Mutations in an antibody Fv directed at a Niallia DNA-binding protein

Target, a DNA-binding protein from Niallia: MENQIKIICPIDCGNAPKKQVLKEVCMAFALKEITSILEELADNITWNNIGQTSISGKEQVKQALIDDHTDQPTEIHIETIITHGNTGFVNGMVLMKNHHNYAFCHVYQFTSAGKKGKIKEITSYIIKLI

Starting Fv: VH: QVQLQQSGPGLVKPSGTLSLTCAVSGAGVRGVPQYSWVRQSPGRGLEWIGGILFQGKIYYSPSLKSRVTMSVDQPKNQFSLHLTSVTAADTAVYYCARLSFSHAYWGQGTLVTVSS VL: DIQLTQSPSSLSVSVGDRVTITCRASQAIGDNLAWYQQKPGKAPKLLLYAVDDDDSGVPSRFSGSGSGTDFTLTISSLQPEDFATYYCQHRGDLIFFGGGTKVEIK

The two are predicted to dock like this:
């Protein structure tokens, strides 16, 4: 029987529907649910992993996710989700089996100021914890 | 592209068990987004039956909870509905669905009739 | 448990009419309210989520409003393709649908 990923989020962590979308995206990344991730991305998505890589284009993001063979985390702790206008933020921690834990912050930019936005830019700050 | 394909019998005898299966292609049945069963009685509204969420959690409608079970077959990428002790009131079109906050995908629907 | 009460249960209207459909939650649900459109013989289609957010391709004549317990769907000028049944939905771990509002040609 495979272990399930433990997801910890405060009770009101997504007390608005747009926060719930970002919560689902964060969980989809952890579960490697690629289709769920791509549904939320603009075709011209830019994903900047600060200090590591930069990926441009939805097909390039798809291929990078397919090629990622890292193990799933054992726990995801979502600390804060904030949305304002066309910008979103999610921060928290990812716990791995081998104690390779990471703090993360993802900054999301949407294509429109309105209701129909897709994610056009993700800026990720991922810091290995000691 | 995500597709949901339903299968299962369209006729069930009273007091029997209604059993349906939903095969999913283009995405994994991993509970993100929720994978659900929803039914609609002829001439009536939509009624959510239950859903599969992340961490293997399965939630049921309070009104049906005593008679319903759902399960996931991960290798086949399928999820199933079992509703026991059926009566004529359970005659409905049954849909499987993949429901995120911003997108919805539905199976083709299966009319299940409960009749002697 | 959350109950969603839609009103009216049906409307008989003409093309070009302004249509207003209401959905009332039995307790506060914030902005976590979606609207579905369903035509006969078809699966429901997500129309609006987060009260007034939409996927691409939803005509601008559809708008939503409300928060807390009282929500409305408005069709500013009804078109022939808008004759359908409309459902409100709230979701958390459980999903709740309203009873539906059938919009029929007069």
């Amino acid at each position: 029987m495979e272990n399930q990923i433990k997801i910890i989020c405060p009770i009101d962590c997504g007390n608005a529907p747009k926060k719930q979308v970002l919560k689902e995206v964060c969980m989809a990344f952890a579960l490697k649910e690629i289709t769920s991730i791509l549904e939320e991305l603009a075709d011209n998505i830019t994903w900047n992993n600060i200090g590591q890589t930069s990926i441009s284009g939805k097909e390039q993001v798809k291929q990078a996710l397919i090629d990622d063979h890292t193990d799933q985390p054992t726990e995801i702790h979502i600390e804060t989700i904030i949305t304002h206008g066309n910008t979103g933020f999610v921060n928290g921690m990812v716990l791995m089996k081998n104690h390779h834990n990471y703090a993360f912050c993802h900054v999301y930019q949407f294509t429109s100021a309105g209701k129909k936005g897709k994610i056009k830019e993700i800026t990720s700050y991922i810091i290995k914890l000691i | 592209q995500v597709q949901l394909q339903q299968s299962g019998p369209g006729l069930v005898k009273p007091s029997g068990t209604l059993s349906l299966t939903c095969a999913v292609s283009g995405a994994g049945v991993r509970g993100v987004p929720q994978y659900s069963w929803v039914r609609q009685s002829p001439g009536r509204g939509l009624e959510w039956i239950g859903g599969i969420l992340f961490q293997g959690k399965i939630y049921y409608s309070p009104s049906l909870k005593s008679r319903v079970t759902m399960s996931v077959d991960q290798p086949k990428n399928q999820f199933s509905l079992h509703l026991t002790s059926v009566t004529a009131a359970d005659t409905a079109v049954y849909y499987c669905a993949r429901l995120s906050f911003s997108h919805a995908y539905w199976g083709q629907g299966t009319l299940v009739t409960v009749s002697s | 448990d959350i109950q969603l009460t839609q009103s009216p249960s049906s409307l008989s209207v003409s093309v070009g009419d302004r249509v207003t459909i209401t959905c009332r939650a039995s307790q506060a649900i914030g902005d976590n309210l979606a609207w579905y459109q369903q035509k006969p013989g078809k699966a429901p289609k997500l129309l609006l989520y987060a009260v007034d957010d939409d996927d691409s391709g939803v005509p601008s004549r559809f708008s939503g409003s409300g928060s807390g317990t009282d929500f409305t769907l408005t069709i500013s000028s009804l078109q022939p393709e808008d004759f359908a049944t409309y459902y409100c939905q709230h979701r958390g771990d459980l999903i709740f649908f309203g009873g539906g509002t059938k919009v029929e040609i007069k």

Residues are numbered sequentially along each chain, not by an antibody numbering scheme. Every structure and outcome described here was computed, and none was measured.

The site was largely helical, with a hydrophobic patch (target M27, A28 and L31) among acidic residues (target E24, E33, E39 and E40). In the starting model, heavy-chain V32 and F54 lay against the patch, while CDR-H3 met the acidic residues through heavy-chain R98, F101, S102, H103 and Y105. CDR-H2 reached the target's N-terminal segment, and light-chain D52, D53 and D54 faced a loop carrying target K115 and K116. The starting Fv served as the first baseline.

1. Heavy-chain Q55G was predicted to strengthen binding. In CDR-H2, the glutamine had rested against target I5 and K6 and hydrogen-bonded to the I5 backbone, whereas glycine only grazed target N3, Q4 and L31. Since direct contacts were lost, the gain may have come from relieved crowding or from glycine's greater backbone freedom. This variant became the baseline.

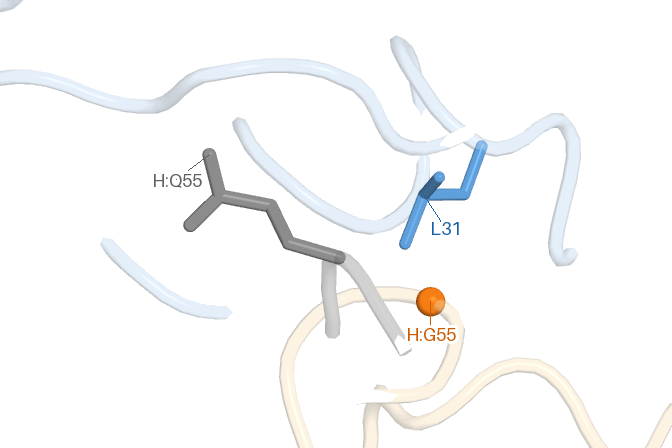
Heavy-chain Q55G near target L31, with the old binder laid onto the new pose (old side chain gray, new orange, target residues blue). The close-ups each come from a single predicted structure, whose polar contacts are dashed; the description keeps to bonds found in a majority of the models.

2. Heavy-chain G55L scored far below the baseline. Glycine had sat lightly against the target, but with leucine the complex could not be modelled reliably, so no new contacts could be assigned. A branched side chain may not fit beside the target's N-terminal segment. Glycine was retained.

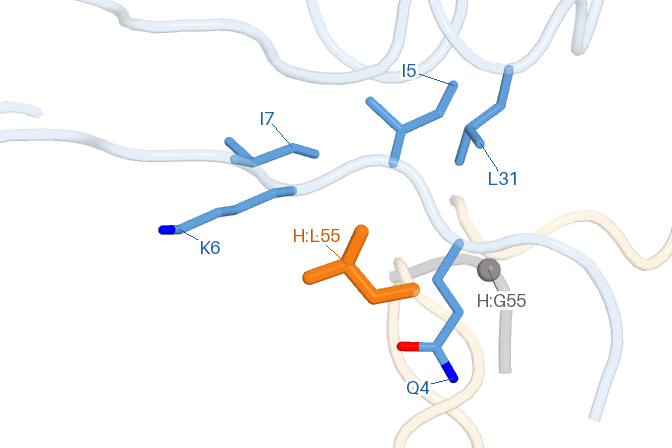
Heavy-chain G55L, laid onto the earlier design's pose, with target Q4, I5, K6, I7 and L31.

3. Light-chain S56E was predicted to be tolerated, with no clear gain. Neither residue at this CDR-L2 position made a persistent contact with the target, so the added charge apparently found no partner. The baseline was unchanged.

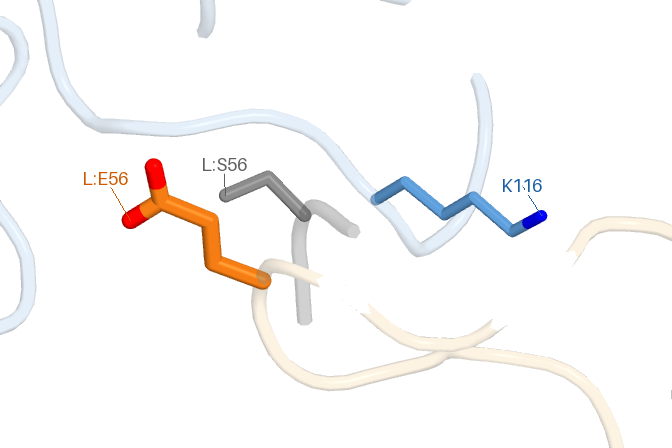
Light-chain S56E with target K116.

4. Heavy-chain S100T was predicted to destabilize the complex severely and was dropped. The CDR-H3 serine had only brushed target E24, and threonine was similarly marginal against target E24 and E39. Elsewhere, heavy-chain R30 lost its packing against target E33, as did heavy-chain H103 against target E39. These losses suggest that even one added methyl group shifted how the loops sat on the target.

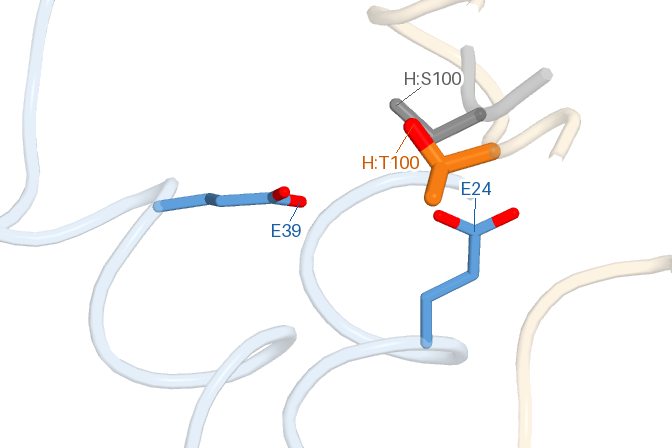
Heavy-chain S100T with target E24 and E39.

5. The light-chain D54L variant was predicted to bind more weakly. In the baseline, this CDR-L2 aspartate only skimmed target K115 and K116, although it had formed a salt bridge with K116 in the starting model. Leucine made slight contact with K116, and light-chain D31 gained packing against target P17. A purely hydrophobic side chain may be poorly suited to the edge of this charged loop. Aspartate stayed.

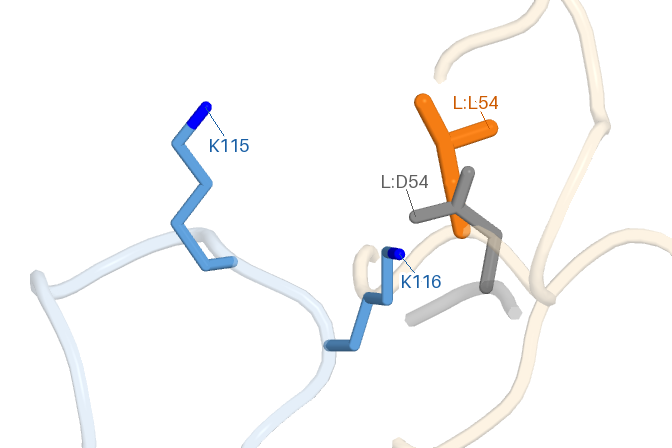
Light-chain D54L with target K115 and K116.

6. Heavy-chain S102R was predicted to stabilize the complex. Serine had hydrogen-bonded to target E40. Arginine formed a salt bridge with that residue, lay against target V21 and hydrogen-bonded to the backbone of target G117, while neighboring heavy-chain F101 also gained contact with V21. Arginine's long aliphatic stem and charged tip probably suited this junction of nonpolar, acidic and backbone groups. The mutation was carried forward.

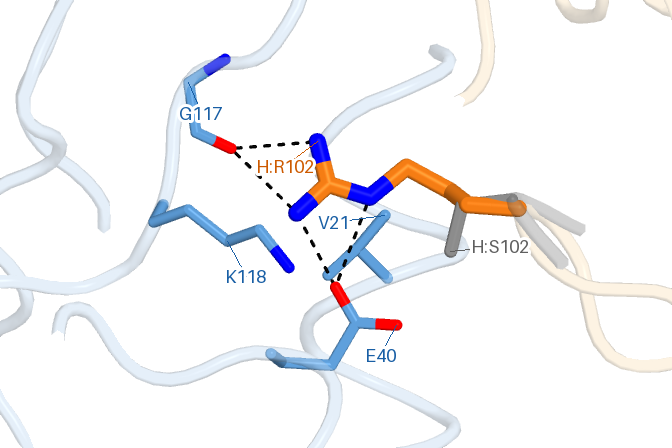
Heavy-chain S102R with target V21, E40, G117 and K118.

7. Heavy-chain S100Q was predicted to be highly damaging and was not kept. Glutamine replaced serine's glancing contact with target E24 by a hydrogen bond to target E39, but heavy-chain R30 and V32 both lost their packing against target E33. As with threonine, a larger residue here appeared to disturb CDR-H1, and the new bond did not compensate.

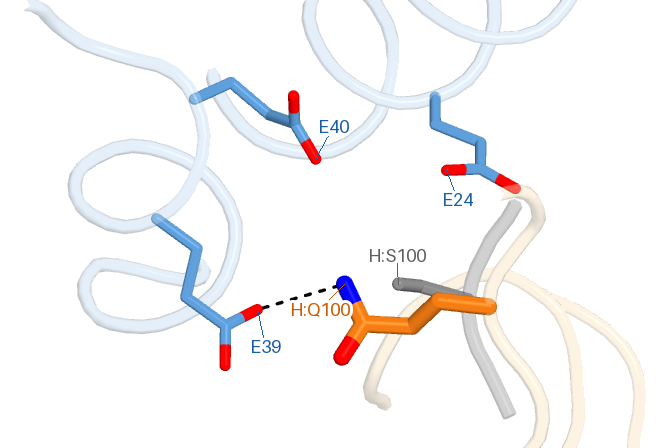
Heavy-chain S100Q with target E24, E39 and E40.

8. Heavy-chain V32L scored below the baseline. In CDR-H1, valine had nestled among target E24, M27, A28, L31 and E33, and leucine no longer engaged L31 or E33. Packing against target T35 also passed from heavy-chain A27 to heavy-chain V2. Valine and leucine are both hydrophobic, so size and shape probably made the difference. Valine was retained.

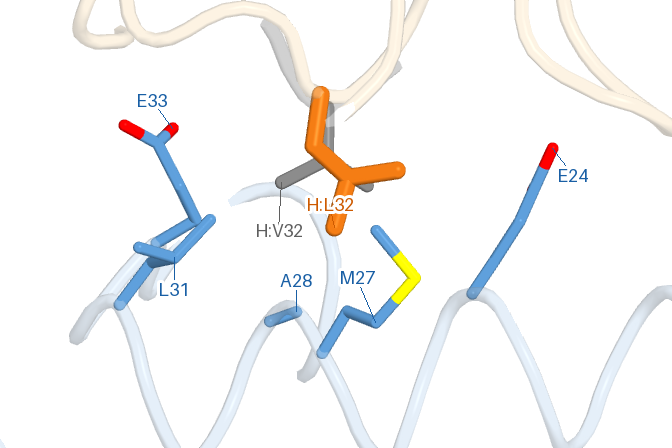
Heavy-chain V32L with target E24, M27, A28, L31 and E33.

9. Heavy-chain V32R was predicted to weaken binding greatly. Valine had fitted against the hydrophobic patch, whereas arginine yielded no dependable binding geometry. Despite the nearby target glutamates, the patch was probably unable to accommodate a long, charged side chain. The variant was discarded.

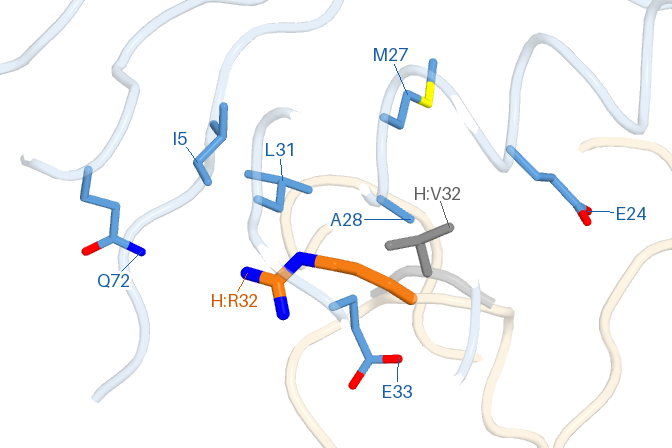
Heavy-chain V32R with target residues including E24, M27, A28, L31 and E33.

10. Heavy-chain Y105G scored about level with the baseline. The CDR-H3 tyrosine had leaned on target E39 and hydrogen-bonded to it, while glycine made no lasting contact. Meanwhile, heavy-chain V2 gained packing against target T35, and light-chain Y49 gained a hydrogen bond to the backbone of target K115. Either these contacts offset the loss or the tyrosine contributed little. The mutation was not adopted.

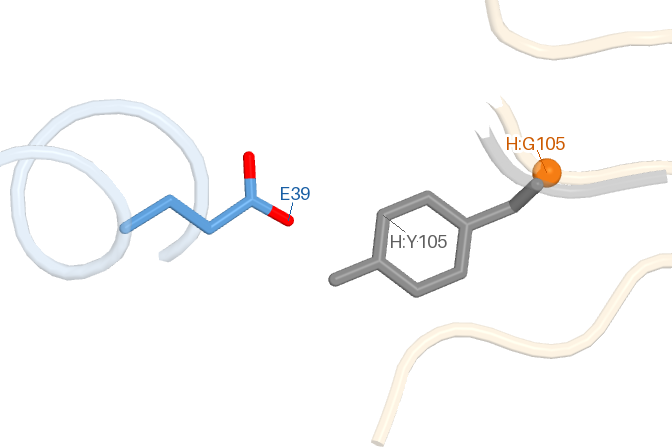
Heavy-chain Y105G with target E39.

11. With light-chain D31Y, the Fv was predicted to bind more tightly. Both residues at this CDR-L1 position lay against target P17, but an aromatic ring offers proline a broader nonpolar face, which may explain the gain. Across the interface, heavy-chain F54 exchanged its contact with target I7 for one with target E24. This variant became the baseline.

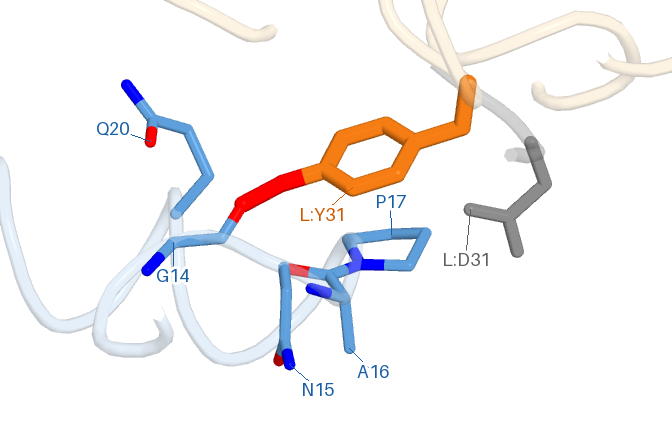
Light-chain D31Y with target G14, N15, A16, P17 and Q20.

12. Heavy-chain S100Y scored far below the baseline. Serine had been in only faint contact with target E24 and E39, and the tyrosine variant could not be placed on the target with confidence. Together with the threonine and glutamine results, this suggested that serine's sparse contacts did not mean there was room to spare. Serine was kept.

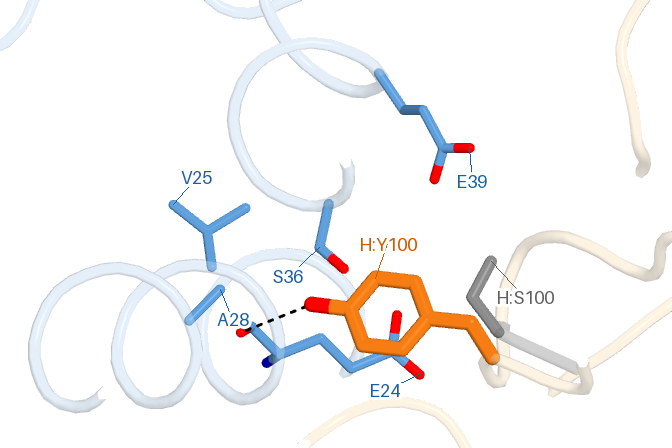
Heavy-chain S100Y with target E24, V25, A28, S36 and E39.

13. Heavy-chain H103R left predicted binding essentially unchanged. Histidine had packed against target E39 and hydrogen-bonded to target E40. Arginine kept that packing, bonded to the E39 backbone and formed a salt bridge with E40. However, it also came close to positively charged target K118, and heavy-chain Y105 lost its packing against E39. The gains and costs may have cancelled, and histidine remained.

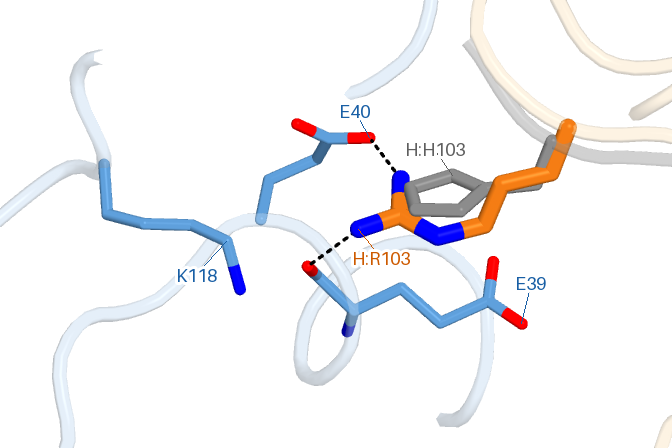
Heavy-chain H103R with target E39, E40 and K118.

14. Light-chain D53A was predicted to be advantageous. Aspartate and alanine both rested against target K115, so the contacts did not explain the result. One possibility is that the carboxylate, which formed no salt bridge, had been partly shielded from water without compensation. The mutation joined the baseline.

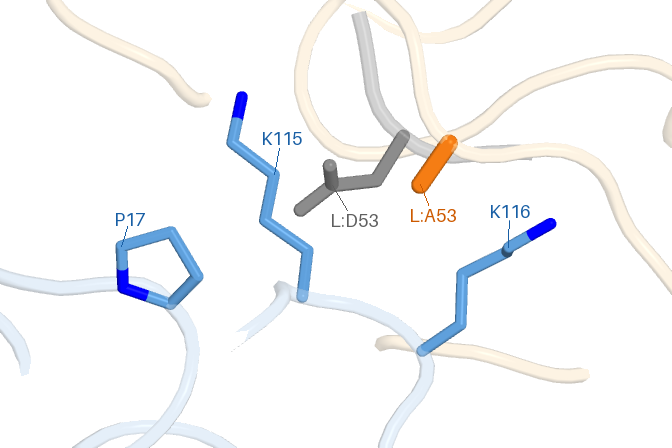
Light-chain D53A with target P17, K115 and K116.

15. Heavy-chain G55W was predicted to destabilize the complex strongly. In this baseline, glycine made a backbone-to-backbone hydrogen bond with target I5, which tryptophan gave up for contact with target I7. Heavy-chain F54 lost its packing against target K23 and E24, as did light-chain A50 against target K115. Bulk here probably prevented the close approach of CDR-H2, consistent with the leucine result. Glycine stayed.

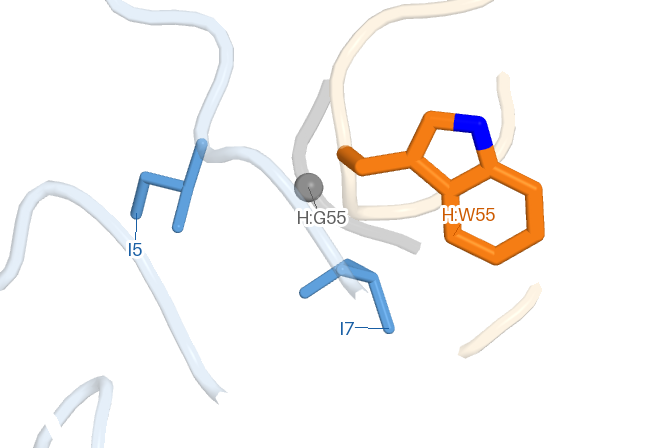
Heavy-chain G55W with target I5 and I7.

16. Light-chain D54Y was predicted to be tolerated, scoring about the same as the baseline, and was not carried forward. Aspartate had packed against target K116 and formed a salt bridge with it. Tyrosine only grazed that lysine, and light-chain A50 lost its packing against target K115. The salt bridge therefore seemed dispensable, although the contacts did not reveal why tyrosine was accepted when leucine, on an earlier baseline, was not.

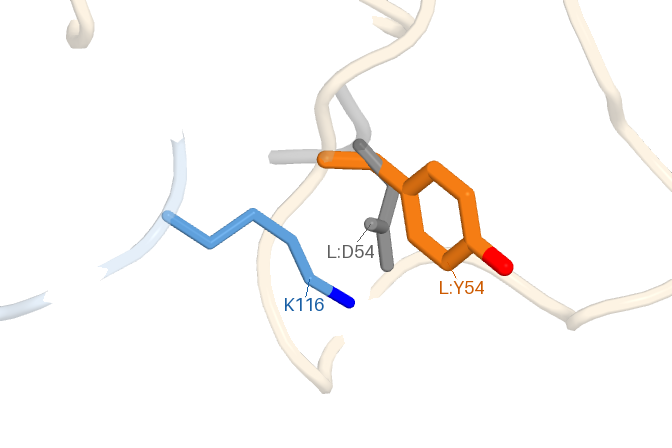
Light-chain D54Y with target K116.

The best design combined heavy-chain Q55G/S102R with light-chain D31Y/D53A. It scored far above the starting Fv, and its interface was modelled with confidence.

Final Fv: VH: QVQLQQSGPGLVKPSGTLSLTCAVSGAGVRGVPQYSWVRQSPGRGLEWIGGILFGGKIYYSPSLKSRVTMSVDQPKNQFSLHLTSVTAADTAVYYCARLSFRHAYWGQGTLVTVSS VL: DIQLTQSPSSLSVSVGDRVTITCRASQAIGYNLAWYQQKPGKAPKLLLYAVDADDSGVPSRFSGSGSGTDFTLTISSLQPEDFATYYCQHRGDLIFFGGGTKVEIK

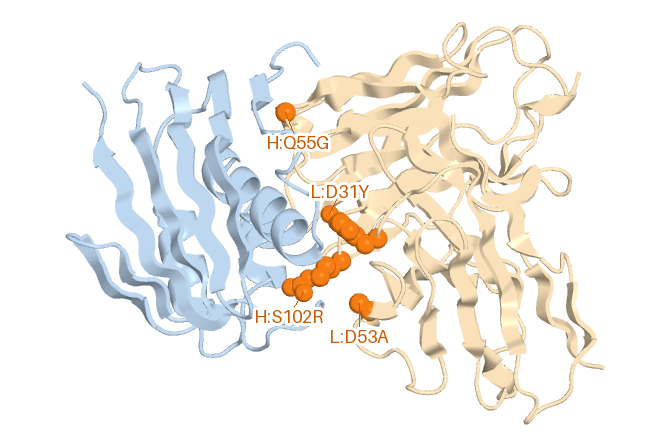
The whole final complex, with the target pale blue, the binder pale orange and the side chains that differ from the start as orange spheres.

Against this target, the predictions favored a compact hydrophobic residue at heavy-chain 32, where valine covered target M27, A28 and L31. At heavy-chain 102 they favored a long, positive side chain: in the final model, arginine linked target V21 and E40 with the backbone of target K115, K116 and G117. At light-chain 31 they favored tyrosine, which ultimately lay along target N15, A16 and P17 and hydrogen-bonded to the G14 and A16 backbones. Alanine was preferred to aspartate at light-chain 53. Packing by heavy-chain F54 and F101 also supported the modelled interface, as did salt bridges from heavy-chain R98 to target E33 and E39 and from light-chain D52 to target K115, but these positions were not varied.

The predictions also favored staying small, with glycine at heavy-chain 55 and serine at heavy-chain 100. They argued against added bulk at either position, against leucine or especially arginine at heavy-chain 32, and against leucine at light-chain 54. The mutations tried at heavy-chain 103 and 105 and light-chain 56 made little difference, and an extra hydrogen bond or salt bridge was not in itself enough to improve predicted binding.